# Fitting a minibinder to a phage-type tail protein

The target is a Siphovirus-type tail component C-terminal domain-containing protein from Heyndrickxia acidiproducens. Its sequence, which may cover just one domain, is: MEVRAELARWTPLFHFVLEIPNGGIEFGFRQPSQIITVENPGDVSCGCRIVFRALGEVTNPELMDVSTGEYVRLNTVLTAGEEIRVYTHFAGKRVVRVQSGEEVSVFSLLDTGSTFLQLSPGTTTFRYDAAAGKELLEVSLYYRPQYLGV

The site consists mainly of strands and loops that mix hydrophobic and polar side chains. Facing it is a 91-residue minibinder, which starts as: GIEVTTEEEVKEDKNKIIIYGTLYIEKDGERKRAENVLRLPKEAKKNKRLMKSVIKQFELQFENEIKYSEFPKEIEEFKKDFLKLLKKVLQ

Structure prediction before any mutation:
């Protein structure tokens, strides 16, 4: 036992990546943390791009705003390398499945109770989940804060 | 015991900044690793509201990880070091 401890691999405790692409904010987890707290520094609510990425089999991925109970859930099974992107912008609502660079609109996969989540000014706390395989689910958010008055 | 190591790295070129923070914990032969990454264009530093939001988002993430971790003390020390680096680079 002691001899084999030298061969132990590093297991993930957490992984957090934040990017500022062209004035927006994007972040995601490479390993599961079910709680995501997002800050919108803008003056008004904005939409976002939600990406559900599967590292293996994931059933019914979901992102929920814990304070309101509003959620986005996809009634499907994702396999390794698949993504579903949910765009919640007022004038650009889309739901797209992506595999190997090919995009297919999958608006019909939205659970009927889903809403196109918005980011109010200040903090929003989300919980992500899945009916199965949540440890293989990565969730990322991209949004552009909106500022009133220059 | 418990062995804890942190590493921090700032990479800059003329257009971009990348900040890495890594926490390594070894206890009873188990090895755990945490990583934070911030990537931003240098131009983003001019937006003070955005930079304050970036720092706050890491603070909130650390608070979540500390709350649910078996290594809260170790993550708090990592948080202090990483946030200090962020404030130095971004402000």

Binder strands 3 and 4 make backbone hydrogen bonds along the target from T11 to I20, while helix 2 lies across target residues including F16, L18 and E39. Every structure and binding outcome here is a computational prediction, not a measurement. Each mutant is compared with its parent, the best design so far.

## The paired strands and neighboring helices

V37->P changes the binder loop between strands 3 and 4, where valine rests against target V17 and makes backbone hydrogen bonds with F16 and L18. Computed binding goes up, and the mutant becomes the parent. Proline keeps the V17 and L18 contacts but, lacking an amide hydrogen, loses the bond to F16. Binder N36 now touches F16, and binder Q61 reaches target F27 and T37. The ring may hold the loop in a shape suited to binding.

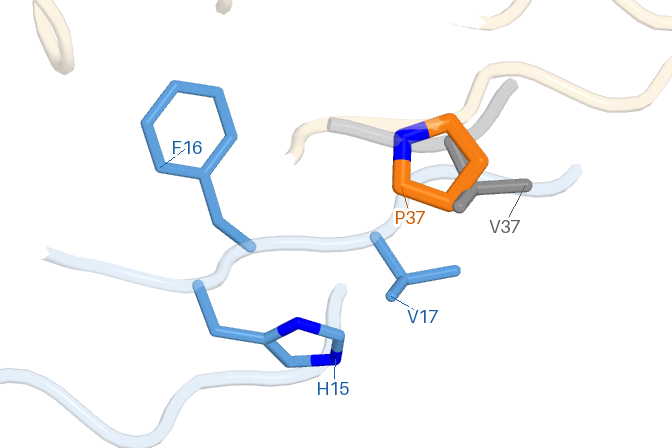
V37->P near target H15, F16 and V17, with the old side chain gray, the new one orange and target residues blue. Each close-up shows one of several predicted models, with close polar atoms joined by dashes; the description keeps to bonds found in a majority of the models.

L50->K replaces a helix 2 leucine nestled against target I20 and I25. The calculation strongly disfavors it and finds no reliable binding pose. A charge is probably costly to bury against these isoleucines.

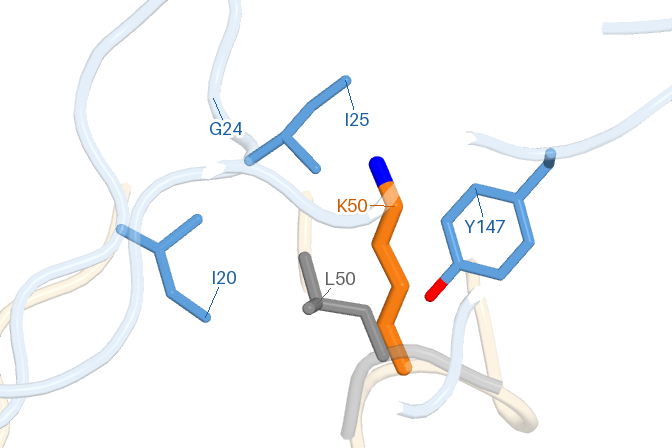
L50->K near target I20, I25 and Y147.

L38->Y + I75->Y alters a strand 4 contact with target L18 and a helix 3 contact with target L13 and F14. The pair is far inferior by the score, and its placement is uncertain. Bulky, hydroxyl-bearing rings may fit these hydrophobic spots poorly, though neither mutation can be blamed alone.

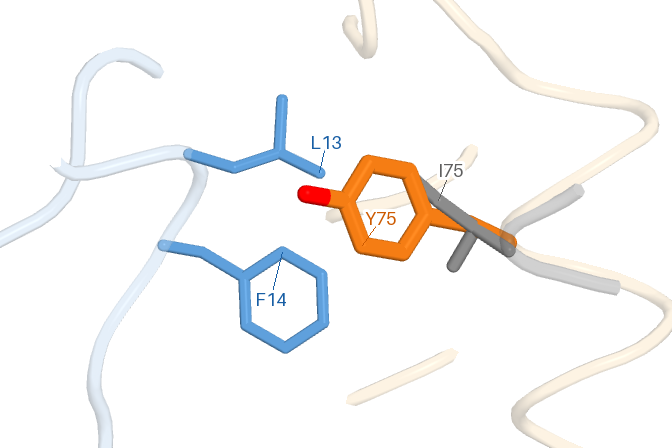
I75->Y, overlaid on the parent's pose, near target L13 and F14.

E65->D shortens a helix 2 side chain that touches target F14 and Q31 and hydrogen-bonds to S33. Computed binding drops sharply, leaving no dependable pose. Since the charge is unchanged, lost reach is the likely cause.

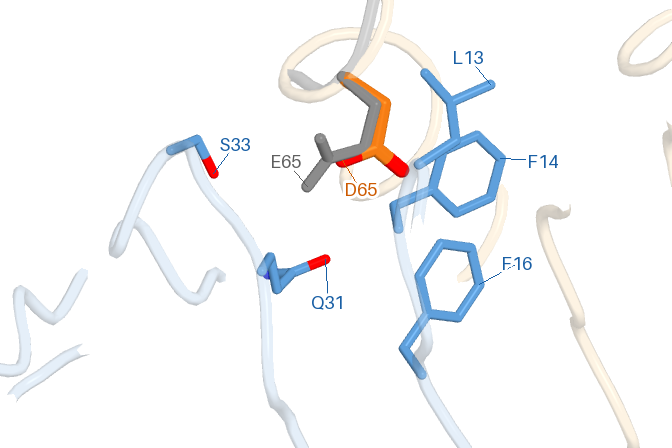
E65->D, overlaid on the parent's pose, near target F14, Q31 and S33.

E35->D + F58->M spans strand 3 and helix 2. Binder E35 lies against target H15 and pairs with the F14 and F16 backbone, while binder F58 touches F16 and L18. The calculation favors the combination, and both mutations carry forward. D35 keeps the pairing and hydrogen-bonds to H15, while M58 keeps the old contacts and adds target F27. A better-placed carboxylate, a more adaptable hydrophobic chain, or both could be responsible.

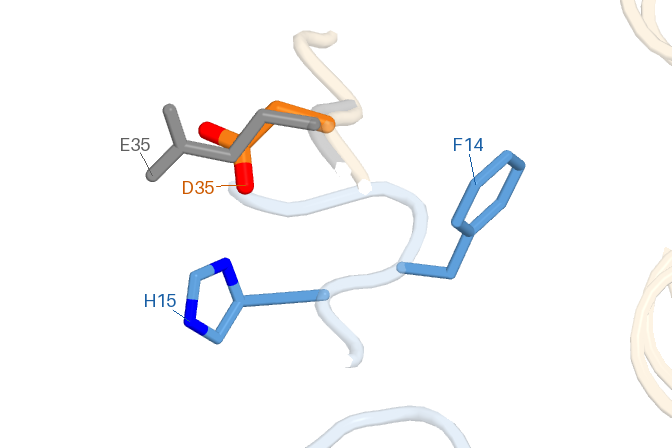
E35->D near target F14 and H15.

## Around the target's W10

Y24->F removes the hydroxyl from a strand 2 ring that leans on target W10. It is predicted to destabilize the complex and is not kept. The ring still meets W10. Elsewhere, binder M58 loses target F27, while binder K32 and E65 gain contacts with target L13 and Q31, respectively. These mixed shifts do not clearly explain the decline.

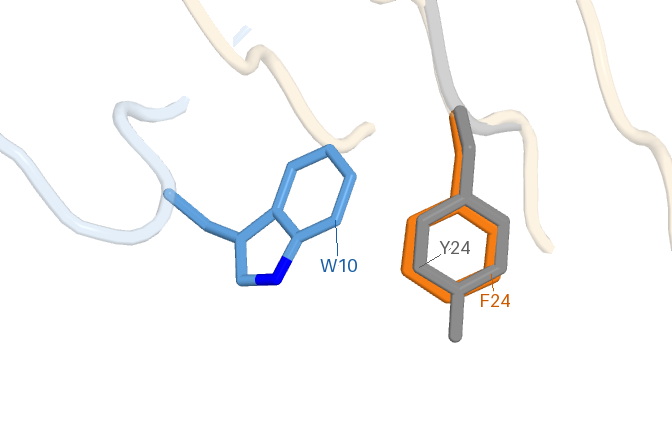
Y24->F beside target W10.

R33->S trims a strand 3 residue that lies along target W10 and pairs with the backbone of T11 and L13. By the score it is much inferior, and the binder cannot be placed reliably. Serine could make the same backbone bonds, so arginine's long side chain probably matters for covering the tryptophan.

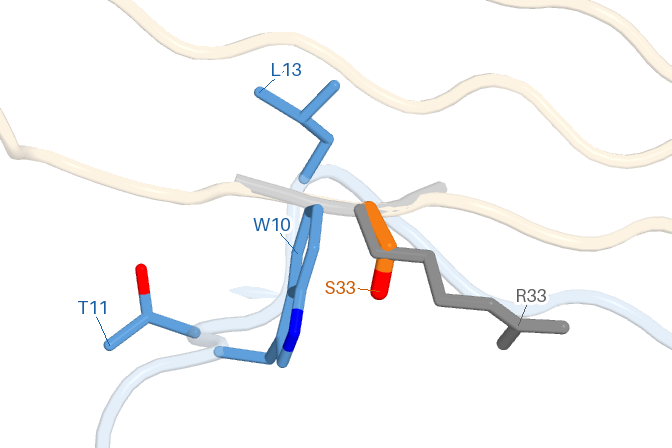
R33->S near target W10, T11 and L13.

## Helix 2 and the margins of the interface

L50->F puts an aromatic ring where the binder's leucine meets target I20 and I25. Computed binding falls steeply, with no convincing pose. Taken with the lysine result, this suggests that the patch selects for shape as well as hydrophobicity.

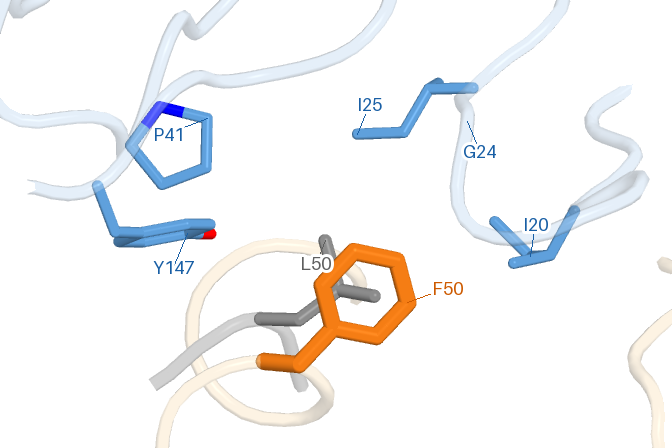
L50->F near target I20, I25, P41 and Y147.

E65->W exchanges the glutamate that touches target F14 and hydrogen-bonds to S33 for a large aromatic group. The mutant is heavily disfavored by the calculation, and its pose is unresolved. Neither tryptophan nor aspartate offers a carboxylate at glutamate's distance, which may be what S33 needs.

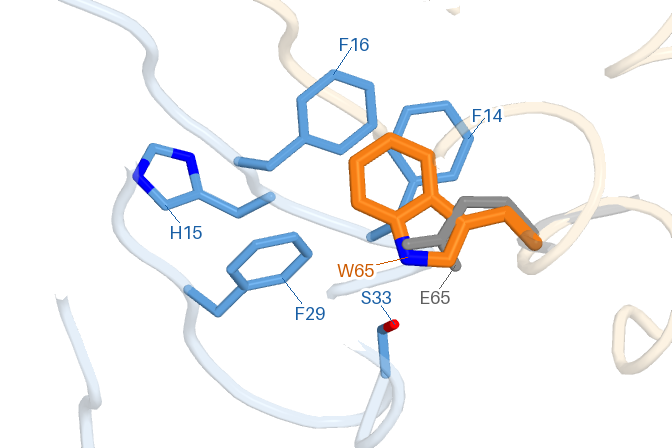
E65->W, overlaid on the parent's pose, near target F14, F16 and S33.

N36->D adds a charge to the binder loop residue resting on target F16. It is predicted to destabilize the complex greatly, and no trustworthy arrangement emerges. The shape hardly changes, so the cost may lie in shielding a carboxylate from water beside the ring.

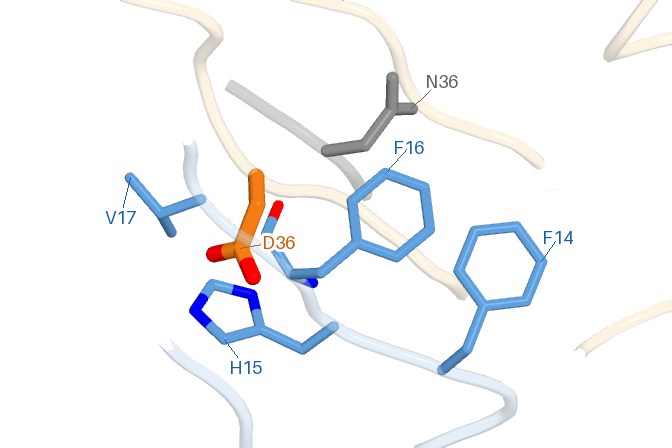
N36->D, overlaid on the parent's pose, near target F14 through V17.

R49->F replaces a helix 2 arginine that forms a salt bridge with target D43, hydrogen-bonds to the P41 backbone and touches Y147. The result is far inferior by the score, without a well-defined complex. Phenylalanine can supply neither polar interaction, a plausible reason for the loss.

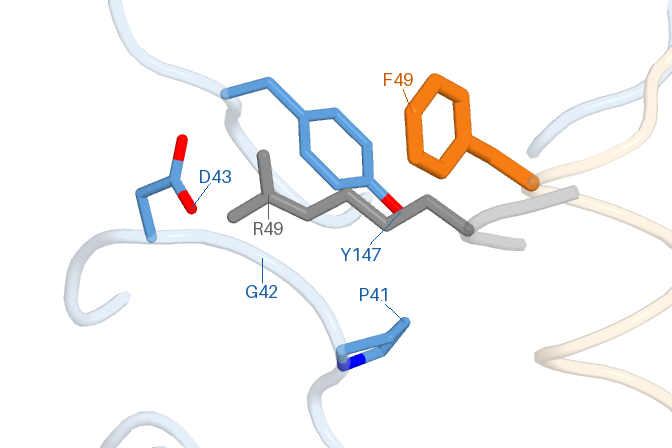
R49->F near target P41, D43 and Y147.

K32->R changes a strand 3 lysine that only grazes the target stretch from W10 to L13. Computed binding goes down sharply, and the pose becomes uncertain. Such light contacts do not explain so large an effect.

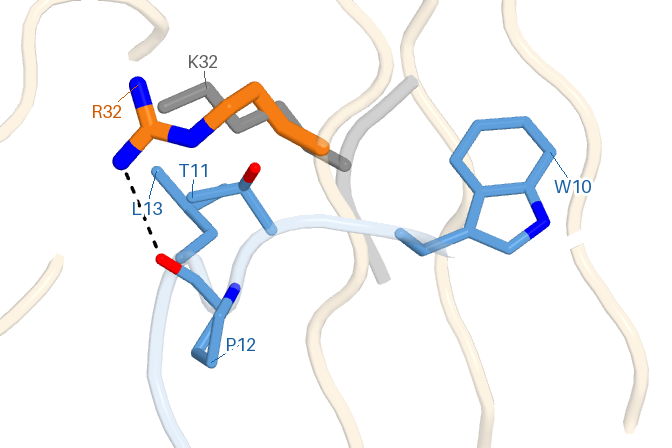
K32->R near target W10 through L13.

F71->L shrinks a binder loop residue that just brushes target L13. The calculation strongly disfavors it and yields no credible pose. The interface offers little explanation, though the ring might support the binder's own fold.

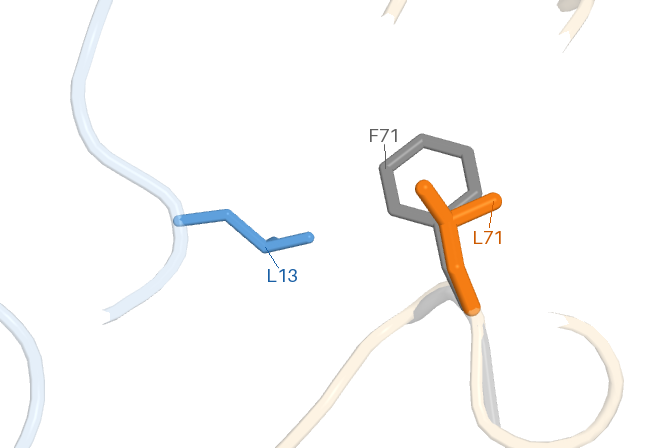
F71->L, overlaid on the parent's pose, near target L13.

## The central face of the site

Q57->G + F78->M alters helices 2 and 3. Binder Q57 touches target L18, F27, V38 and E39 and hydrogen-bonds to Y143 and the E39 backbone, while binder F78 meets target F14. Together the mutations are predicted to destabilize the complex severely, leaving its geometry in doubt. Glycine removes a well-connected side chain and may loosen the helix, but its effect cannot be separated from methionine's.

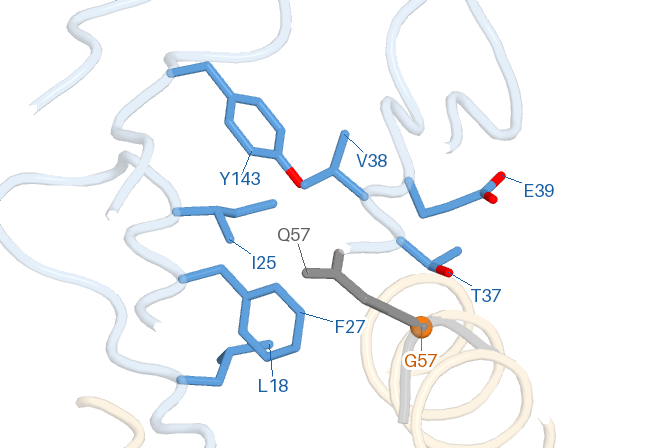
Q57->G, overlaid on the parent's pose, near target L18, F27, E39 and Y143.

Q61->N shortens a helix 2 amide that touches target F16, F27 and F29 and hydrogen-bonds to the backbone of I35 and T37. This mutant is far superior by the score and becomes the parent. N61 retains only the F16 and F27 contacts. Binder Q57 picks up a bond to the T37 backbone while losing its packing against V38 and E39. Target E39 also trades a salt bridge with binder K56 for a hydrogen bond with binder S53. The shorter chain may let the helix settle more comfortably, although the contacts alone do not account for the size of the gain.

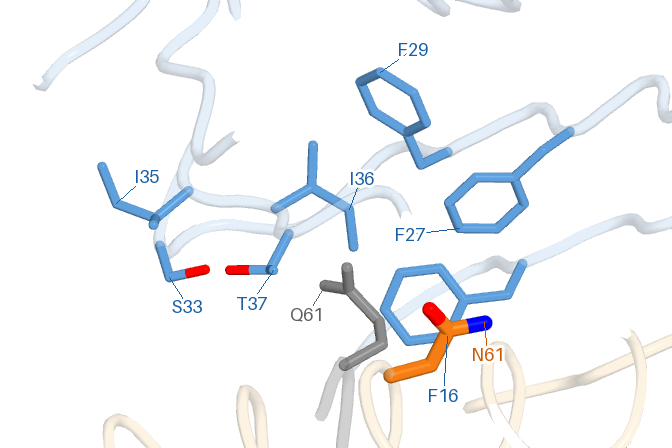
Q61->N near target F16, F27, F29, I35 and T37.

D35->K reverses the charge of the strand 3 residue that hydrogen-bonds to target H15 and pairs with F14 and F16. Computed binding plunges, and no reliable pose remains. Glutamate and aspartate can both accept a hydrogen bond from histidine, and lysine's inability to do so may explain the difference.

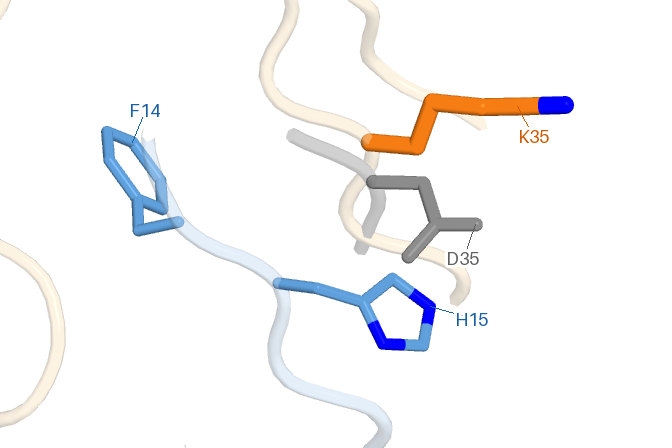
D35->K near target F14 and H15.

## What the target wants

The best design carries E35->D + V37->P + F58->M + Q61->N and is predicted to bind far better than the start. Its sequence is: GIEVTTEEEVKEDKNKIIIYGTLYIEKDGERKRADNPLRLPKEAKKNKRLMKSVIKQMELNFENEIKYSEFPKEIEEFKKDFLKLLKKVLQ

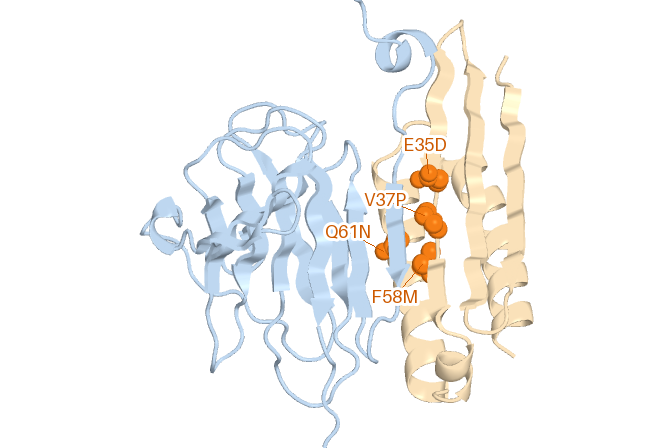
The final complex, with the target pale blue, the binder pale orange and side chains that differ from the start as orange spheres.

The predictions favor a binder that pairs its backbone with target T11 through I20, with proline at binder position 37 and an acidic residue at 35 facing target H15. Around target W10, they prefer binder Y24 and the long R33. Along helix 2, they favor leucine at 50 against target I20 and I25, arginine at 49 near target Y147, the compact asparagine at 61, and glutamate at 65 reaching target S33. Support for binder Q57 and the hydrophobic L38, M58, I75 and F78 is less direct, since these positions change only in pairs.

The calculations argue against lysine or phenylalanine at binder position 50, a positive charge at 35, a negative one at 36, and a shorter or bulkier residue at 65. They also favor keeping binder K32 and F71, where even conservative substitutions at lightly touching positions carry a large predicted cost.